A minibinder against a bacterial methionine-tRNA ligase

The starting design was a 74-residue helical minibinder, and its target was a methionine-tRNA ligase sequence, possibly a single domain, from candidate-phyla bacteria. All the structures and shifts in binding described here came from computation, not experiment.

Target: MEFKPEITLKDFEKLDIRVATVLEASVVEGSDKLIRLVFDLGNGVKRQILTGMAKWYSPLDCIGKQTLILANLAPRKMMGLFSEGMLLSVGSDNNSKPILILLEDKVENGEEVH

Starting design: SNFKSPKSKEELDELFEEFKRLVAESGGKLPAEEVFEVYDLFVGYYFKHPSDETAEMLDYIEEILEAARAREAQ

Folding the sequences together gives this model.
């Protein structure tokens, strides 16, 4: 096992990781890999995020899940849609199904991960 | 199916160079379906190993894909 290079607390403080719930999900036309998700971050705040899970998940599998997102990734356009963050997941190497990170208990959307 | 999922950055770079060569050899007329297969492989890699460099490769491939789809829509 080889870890990534060390970082400082300043580096860690730059990451804005939040709890969010999937409100909407849809396939992305013309893509076999992308799912479009809309996350609820609470207080009327929403984020559209594209993720490469379509081979293993349907939109319906995603709706209602409370999970973790990186909220301060610069927006990026993919297939004509903007992605405003990144969904965190486990085991997304080659042919393996990405496993969602779900919370043990339900918490308020928008809670910070520390 | 004509292209193999890259398992490393080196394989990703090789695939990208091969893709650029194929675009050149076809006179910019690769079938949209073939371009899309490459695009989806890079999407898969990007979500496993996100980086600005891979994102830029995706931007390039997407430009080629848009052109191919526009050409085929005539």
């Amino acid at each position: 096992m080889e870890f990534k290079p060390e970082i400082t607390l300043k580096d860690f403080e730059k990451l804005d990781i939040r709890v969010a719930t999937v409100l909407e999900a849809s396939v992305v036309e013309g893509s076999d890999k992308l799912i479009r998700l809309v996350f609820d971050l609470g207080n009327g705040v929403k984020r559209q995020i594209l993720t490469g899970m379509a081979k293993w998940y349907s939109p319906l599998d995603c709706i209602g899940k409370q999970t973790l997102i990186l909220a301060n990734l610069a927006p990026r356009k993919m297939m004509g849609l903007f992605s405003e963050g990144m969904l965190l997941s486990v085991g997304s190497d080659n042919n393996s199904k990405p496993i969602l990170i779900l919370l043990e208990d339900k918490v308020e959307n928008g809670e910070e991960v520390h | 199916s004509n292209f193999k999922s890259p398992k490393s950055k080196e394989e990703l770079d090789e695939l990208f160079e091969e893709f650029k060569r194929l675009v050149a050899e076809s006179g910019g007329k690769l079938p949209a379906e073939e371009v899309f297969e490459v695009y989806d492989l890079f999407v898969g890699y990007y979500f496993k190993h996100p980086s600005d460099e891979t994102a830029e490769m995706l931007d390039y491939i997407e430009e080629i894909l848009e052109a191919a789809r526009a050409r085929e829509a005539q």

The binder met the target through its second and third helices and the loop between them. From helix 2, Phe47 nestled among the target's Leu34, Leu50, Thr51, Gly52 and Met78, while Tyr39 and Tyr46 lay against the target's Met79 and Met86, respectively. On helix 3, Asp59 formed a salt bridge with the target's Arg76. Each round began from the baseline, the best design up to then.

Round 1 made G44D+K48R in helix 2. Gly44 had grazed the target's Lys33, and Lys48 had rested along its Ser92, Asp93 and Asn94. Predicted affinity was higher, and both changes entered the baseline. Arg48 hydrogen-bonded to the target backbone at Gly91, Asp93 and Ser96, while Asp44 brushed the target's Gly52, Trp56 and Asn94. Arginine can reach several backbone carbonyls at once, which may have helped, but the credit could not be divided.

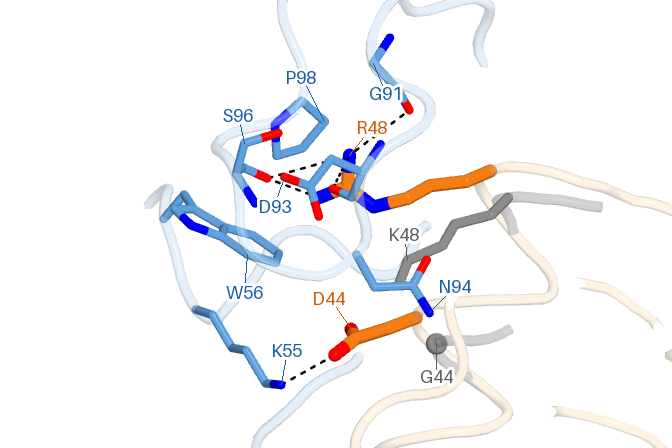
G44D+K48R near the target's Trp56, Gly91, Asp93 and Ser96, with old side chains gray, new ones orange and target residues blue. Each close-up shows one of several predicted models, with close polar atoms joined by dashes; the text follows the consensus of the predictions, so the two can differ.

Round 2 tried S8T+D44G. Ser8, in a loop, had no lasting target contact, and Asp44 had only the light ones just described. The pair had lower predicted affinity. Thr8 also stayed clear, and Gly44 again skimmed the target's Lys33. Position 44 was the likelier cause, perhaps because glycine makes a helix less stable.

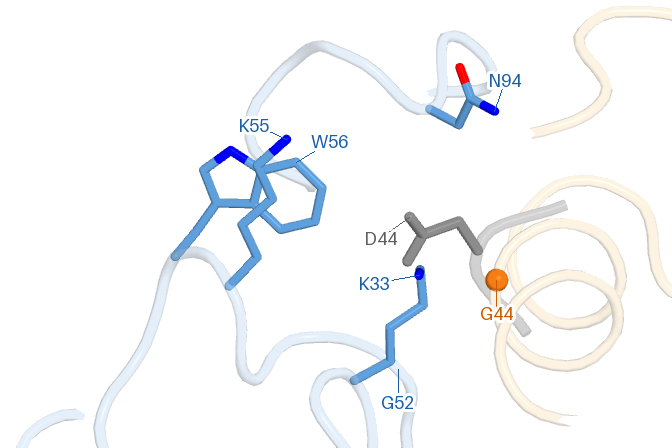
D44G with the target's Lys33, Gly52, Trp56 and Asn94.

In round 3, H49N replaced a loop histidine that lay against the target's Ser92 and hydrogen-bonded to its backbone. Predicted affinity hardly moved, and the baseline stood. Asn49 only just reached that serine, so the bond seemed dispensable.

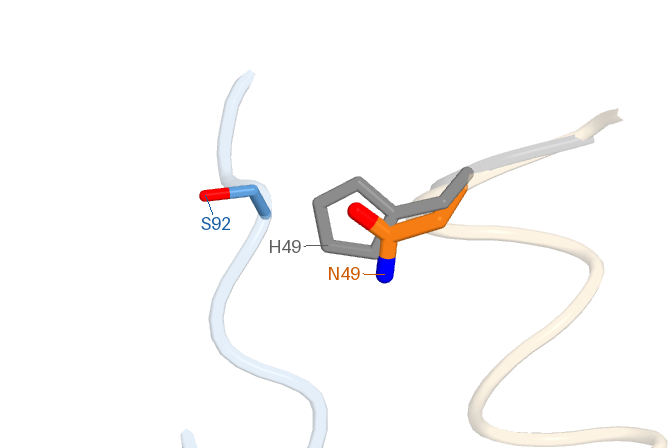
H49N beside the target's Ser92.

D59E, in round 4, lengthened the helix 3 acid paired with the target's Arg76. The prediction was about level, and the change was not kept. Glu59 preserved the salt bridge and the binder's Asp52 joined in, suggesting that either length of acid served.

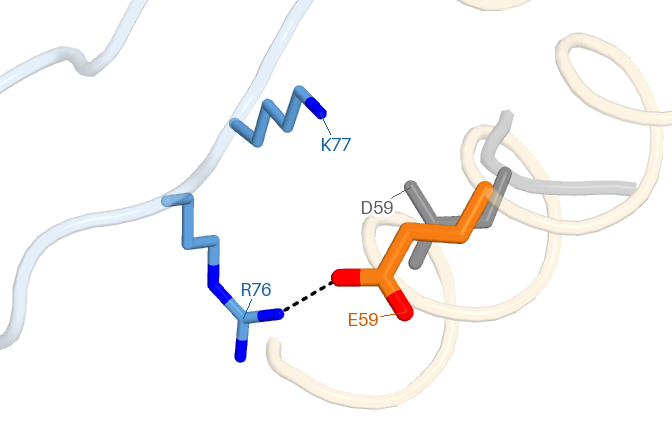
D59E with the target's Arg76 and Lys77.

Round 5 combined D44A+P50A, changing the aspartate near the target's Trp56 and Asn94 and a loop proline resting on its Met86. Predicted affinity came out lower. Ala50 still met that methionine and Ala44 grazed the target's Asn94, but the binder's Arg48 lost its packing against the target's Asp93. Losing either the charge or the proline's rigidity could have been responsible.

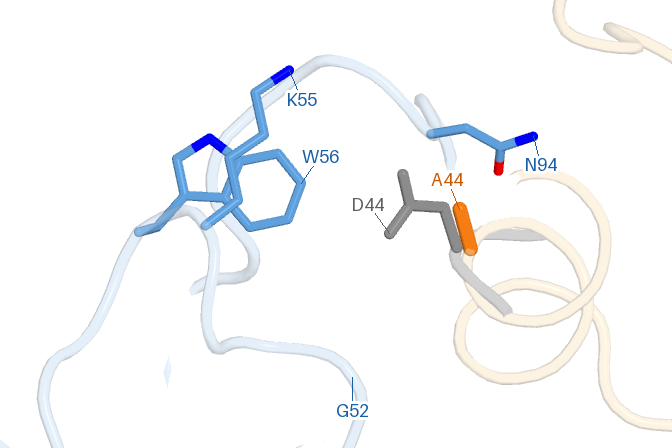
D44A with the target's Gly52, Trp56 and Asn94.

Round 6 brought R48P+P50M, altering the arginine bonded to the target's Gly91, Asp93 and Ser96 and the proline on its Met86. The result was lower predicted affinity. Pro48 touched only the target's Asp93, and although Met50 kept the proline's contact, the binder's Tyr46 and His49 lost theirs. Proline lacks a backbone NH and may have distorted the end of helix 2, though it was not tried alone.

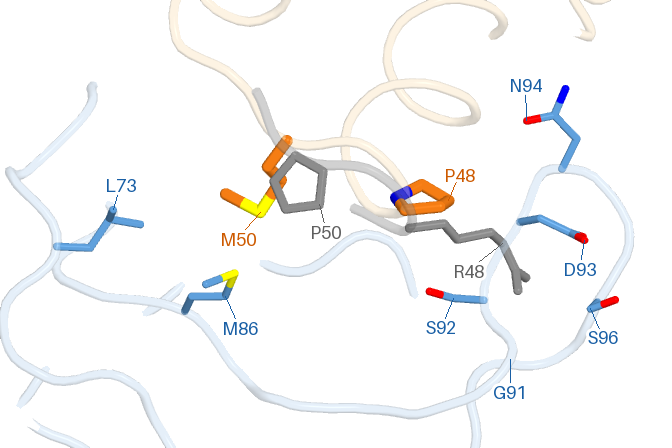
R48P+P50M with the target's Met86, Gly91, Asp93 and Ser96.

Round 7 paired Y39F+R69A. Tyr39 had leaned on the target's Met79, and Arg69, on helix 3, had hydrogen-bonded to the backbone of its Gly30. Predicted affinity was essentially unchanged, and neither was adopted. Phe39 held the methionine and added the target's Leu34, while Ala69 made no regular contact. Unless the effects cancelled, neither the hydroxyl nor the arginine mattered much.

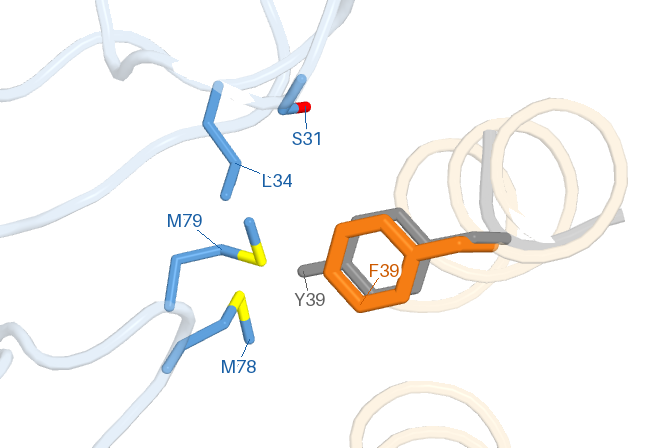
Y39F with the target's Leu34, Met78 and Met79.

In round 8, D44W put tryptophan where the aspartate had brushed the target's Gly52, Trp56 and Asn94. On its own, this gave lower predicted affinity. Trp44 settled against the target's Lys33, and the binder's Arg48 no longer lay snugly on the target's Asp93. A small acid probably suited this spot, close to a lysine, better than a bulky ring.

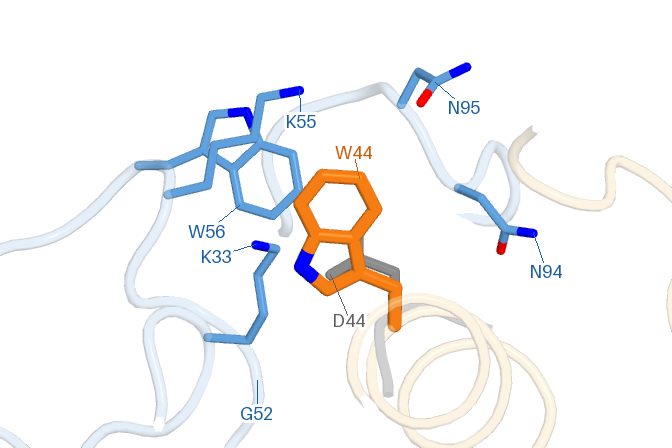
D44W with the target's Lys33, Trp56 and Asn94.

Round 9 turned to helix 3 with L58I+E62G. Leu58 had lightly touched the target's Arg76 and Met78, and Glu62 had lain against its Met79, hydrogen-bonding to the backbone there. Predicted affinity was lower than the baseline's. Gly62 lost its hold, Ile58 only grazed the target's Met78, and bonds from the binder's Arg48 and His49 to the target's Gly91 and Ser92 disappeared. The missing glutamate was a plausible cause, but both new residues are also poorer helix formers.

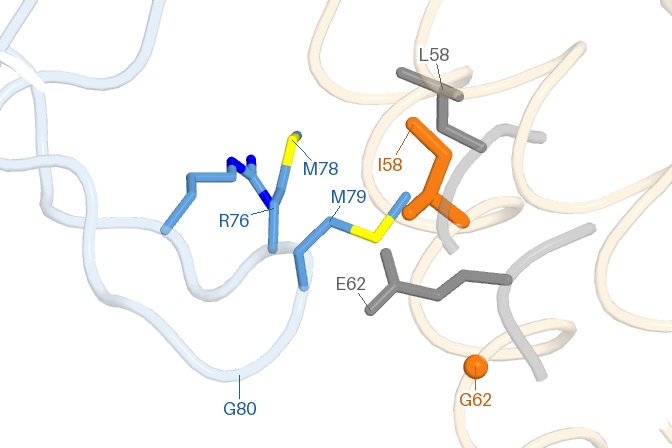
L58I+E62G with the target's Arg76, Met78 and Met79.

R48S, in round 10, shortened the arginine bonded to the target backbone at Gly91, Asp93 and Ser96. Predicted affinity stayed about the same, leaving the baseline in place. Ser48 merely brushed the target's Asn94, and the binder's His49 let go of the target's Ser92. A new hydrogen bond from the binder's Ser5 to the target's Asn95 may have compensated, but arginine was evidently not essential.

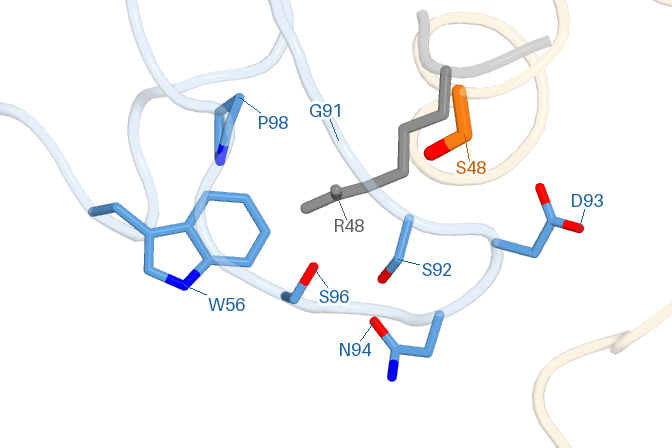
R48S with the target's loop from Gly91 to Ser96.

Round 11 introduced D44Y+R48M, replacing the aspartate near the target's Trp56 and the arginine bonded to its Gly91 to Ser96 loop. Together they yielded lower predicted affinity. Tyr44 lay against the target's Trp56 and Asn94, and Met48 against its Gly91 and Ser92, without the backbone bonds. Nonpolar bulk seemed a poor trade on this largely polar surface.

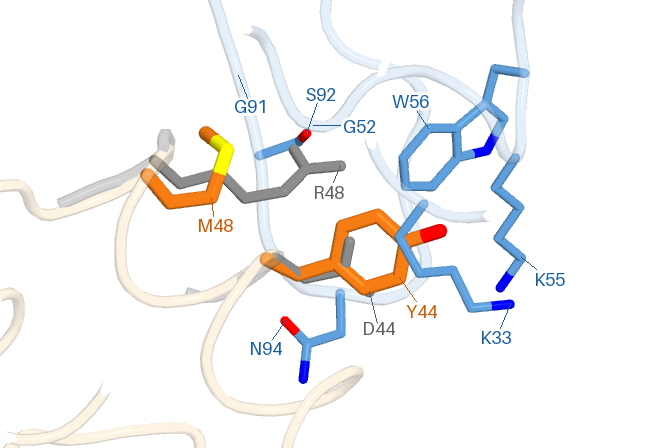
D44Y+R48M with the target's Trp56, Gly91, Ser92 and Asn94.

In round 12, R69E reversed the charge of the helix 3 residue bonded to the target's Gly30. Predicted affinity was much as before, and the arginine stayed. Glu69 found no stable partner, which, along with round 7, suggested that this peripheral contact contributed little.

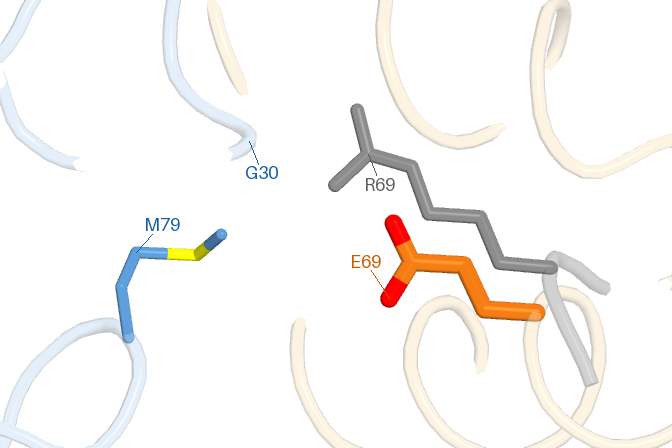
R69E with the target's Gly30 and Met79.

Round 13 tested F36K in helix 2, where the phenylalanine had rested on the target's Ser31 and Asp32. This variant had higher predicted affinity and became the baseline. Lys36 formed a salt bridge with Asp32, and the binder's Asp40 gained hydrogen bonds to the target's Ser31 and Asp32 backbone. Similar bonds had appeared in round 7 without benefit, so the new charge was the likelier explanation. It may also have eased repulsion between the two aspartates.

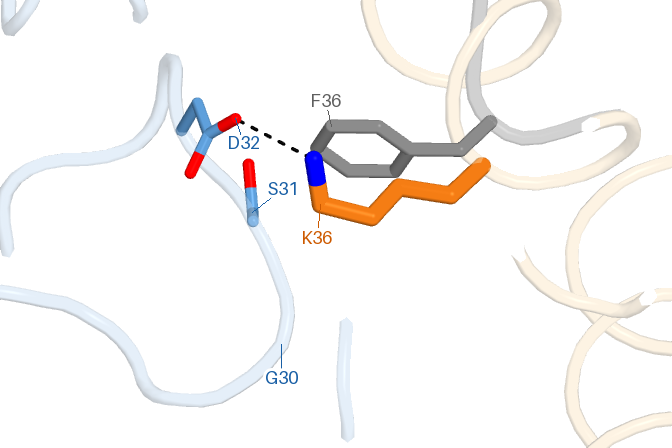
F36K with the target's Gly30, Ser31 and Asp32.

Round 14 made Y39F+Y46G, changing the helix 2 tyrosines that lay on the target's Met79 and Met86. Predicted affinity turned out lower. Phe39 reached the target's Leu34, Met78 and Met79, but Gly46 lost contact, and the binder's Phe47 shifted from the target's Leu34, Leu50 and Thr51 toward its Met53 and Pro98. Since Y39F had been tolerated earlier, suspicion fell on the glycine.

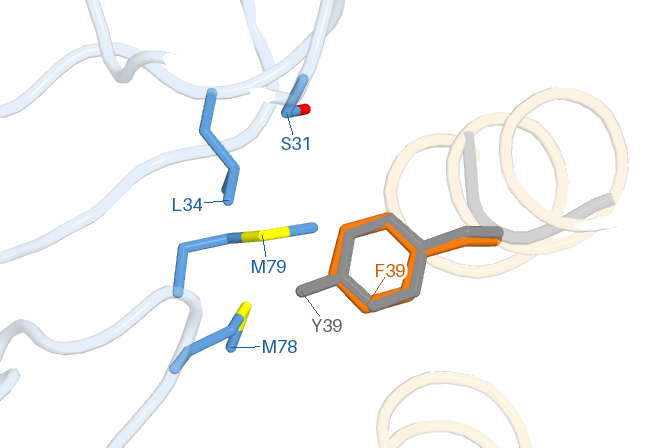
Y39F with the target's Leu34, Met78 and Met79.

With R48Q, round 15 revisited the arginine bonded to the target's Gly91, Asp93 and Ser96. Lower affinity was predicted. Gln48 held only Asp93, and the binder's His49 lost the target's Ser92. Serine had given up more without penalty, albeit in an earlier baseline, so the contacts did not fully explain this result.

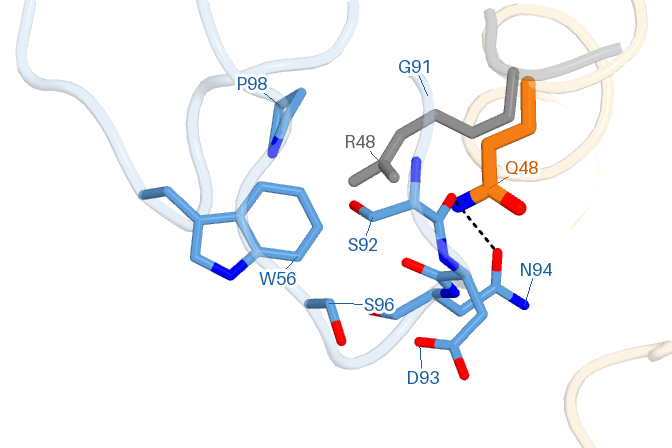
R48Q with the target's Gly91, Ser92, Asp93 and Ser96.

Round 16 made Y46G alone, removing the ring that covered the target's Met86. Predicted affinity was far lower. The binder could not be placed reliably, so no new contacts could be read. The tyrosine probably supplied hydrophobic packing and helped position its neighbor Phe47, and glycine may also have loosened the helix. Why the loss was milder alongside Y39F was unclear.

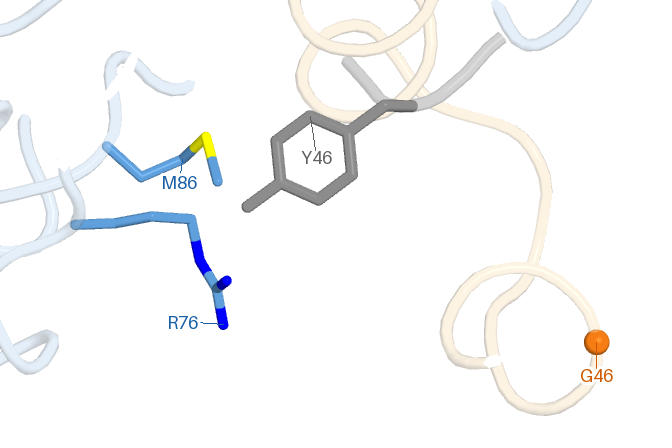
Y46G, overlaid on the baseline's pose, with the target's Arg76 and Met86.

In round 17, D52E extended a helix 3 aspartate that had no consistent target contact. There was no real shift in predicted affinity, and the change was left out. Glu52 did form a salt bridge with the target's Arg76, but the binder's Asp59 already paired with it, so another acid may have been redundant.

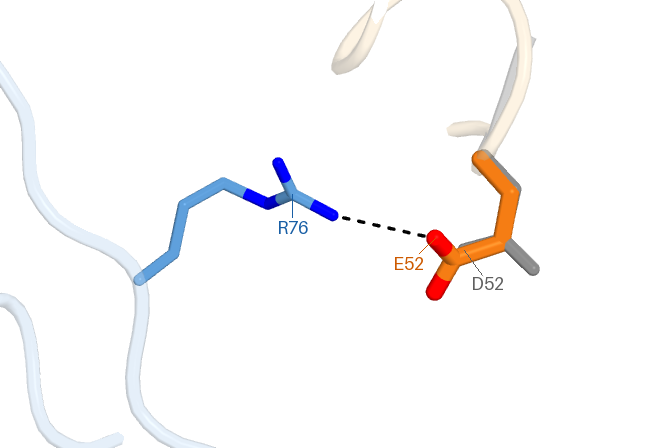
D52E beside the target's Arg76.

The best design overall was the one from round 13, carrying F36K+G44D+K48R. Its predicted affinity was far higher than the starting design's, and its interface was modelled with confidence, now including a salt bridge between the binder's Asp44 and the target's Lys33.

Final design: SNFKSPKSKEELDELFEEFKRLVAESGGKLPAEEVKEVYDLFVDYYFRHPSDETAEMLDYIEEILEAARAREAQ

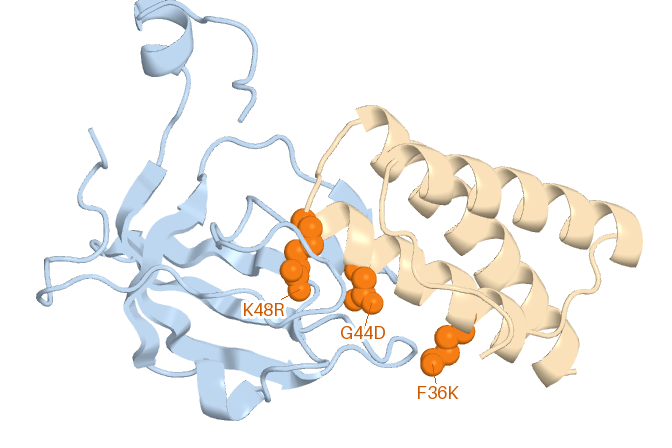
The final complex, with the target pale blue, the binder pale orange and the side chains that differ from the start as orange spheres.

The predictions favored a hydrophobic center with matched charges around it. In that center, the binder's Tyr46 covered the target's Met86, and an aromatic ring at binder position 39 met the target's Met79. The binder's Phe47 filled the patch around the target's Leu34 and Met78, though it was never varied. At the rim, the preferred binder residues were lysine at 36 for the target's Asp32, aspartate at 44 near its Lys33, and either acid at 59 for its Arg76. Arginine at binder position 48 suited the target's Gly91 to Ser96 loop, although serine was tolerated, and the binder's Pro50 and Glu62 seemed worth keeping on the evidence of paired changes. Binder positions 49, 52 and 69 were indifferent to the changes tried. The predictions argued against bulky aromatics at 44, glutamine at 48, glycine or proline introduced into the contacting helices and, above all, stripping the ring from position 46.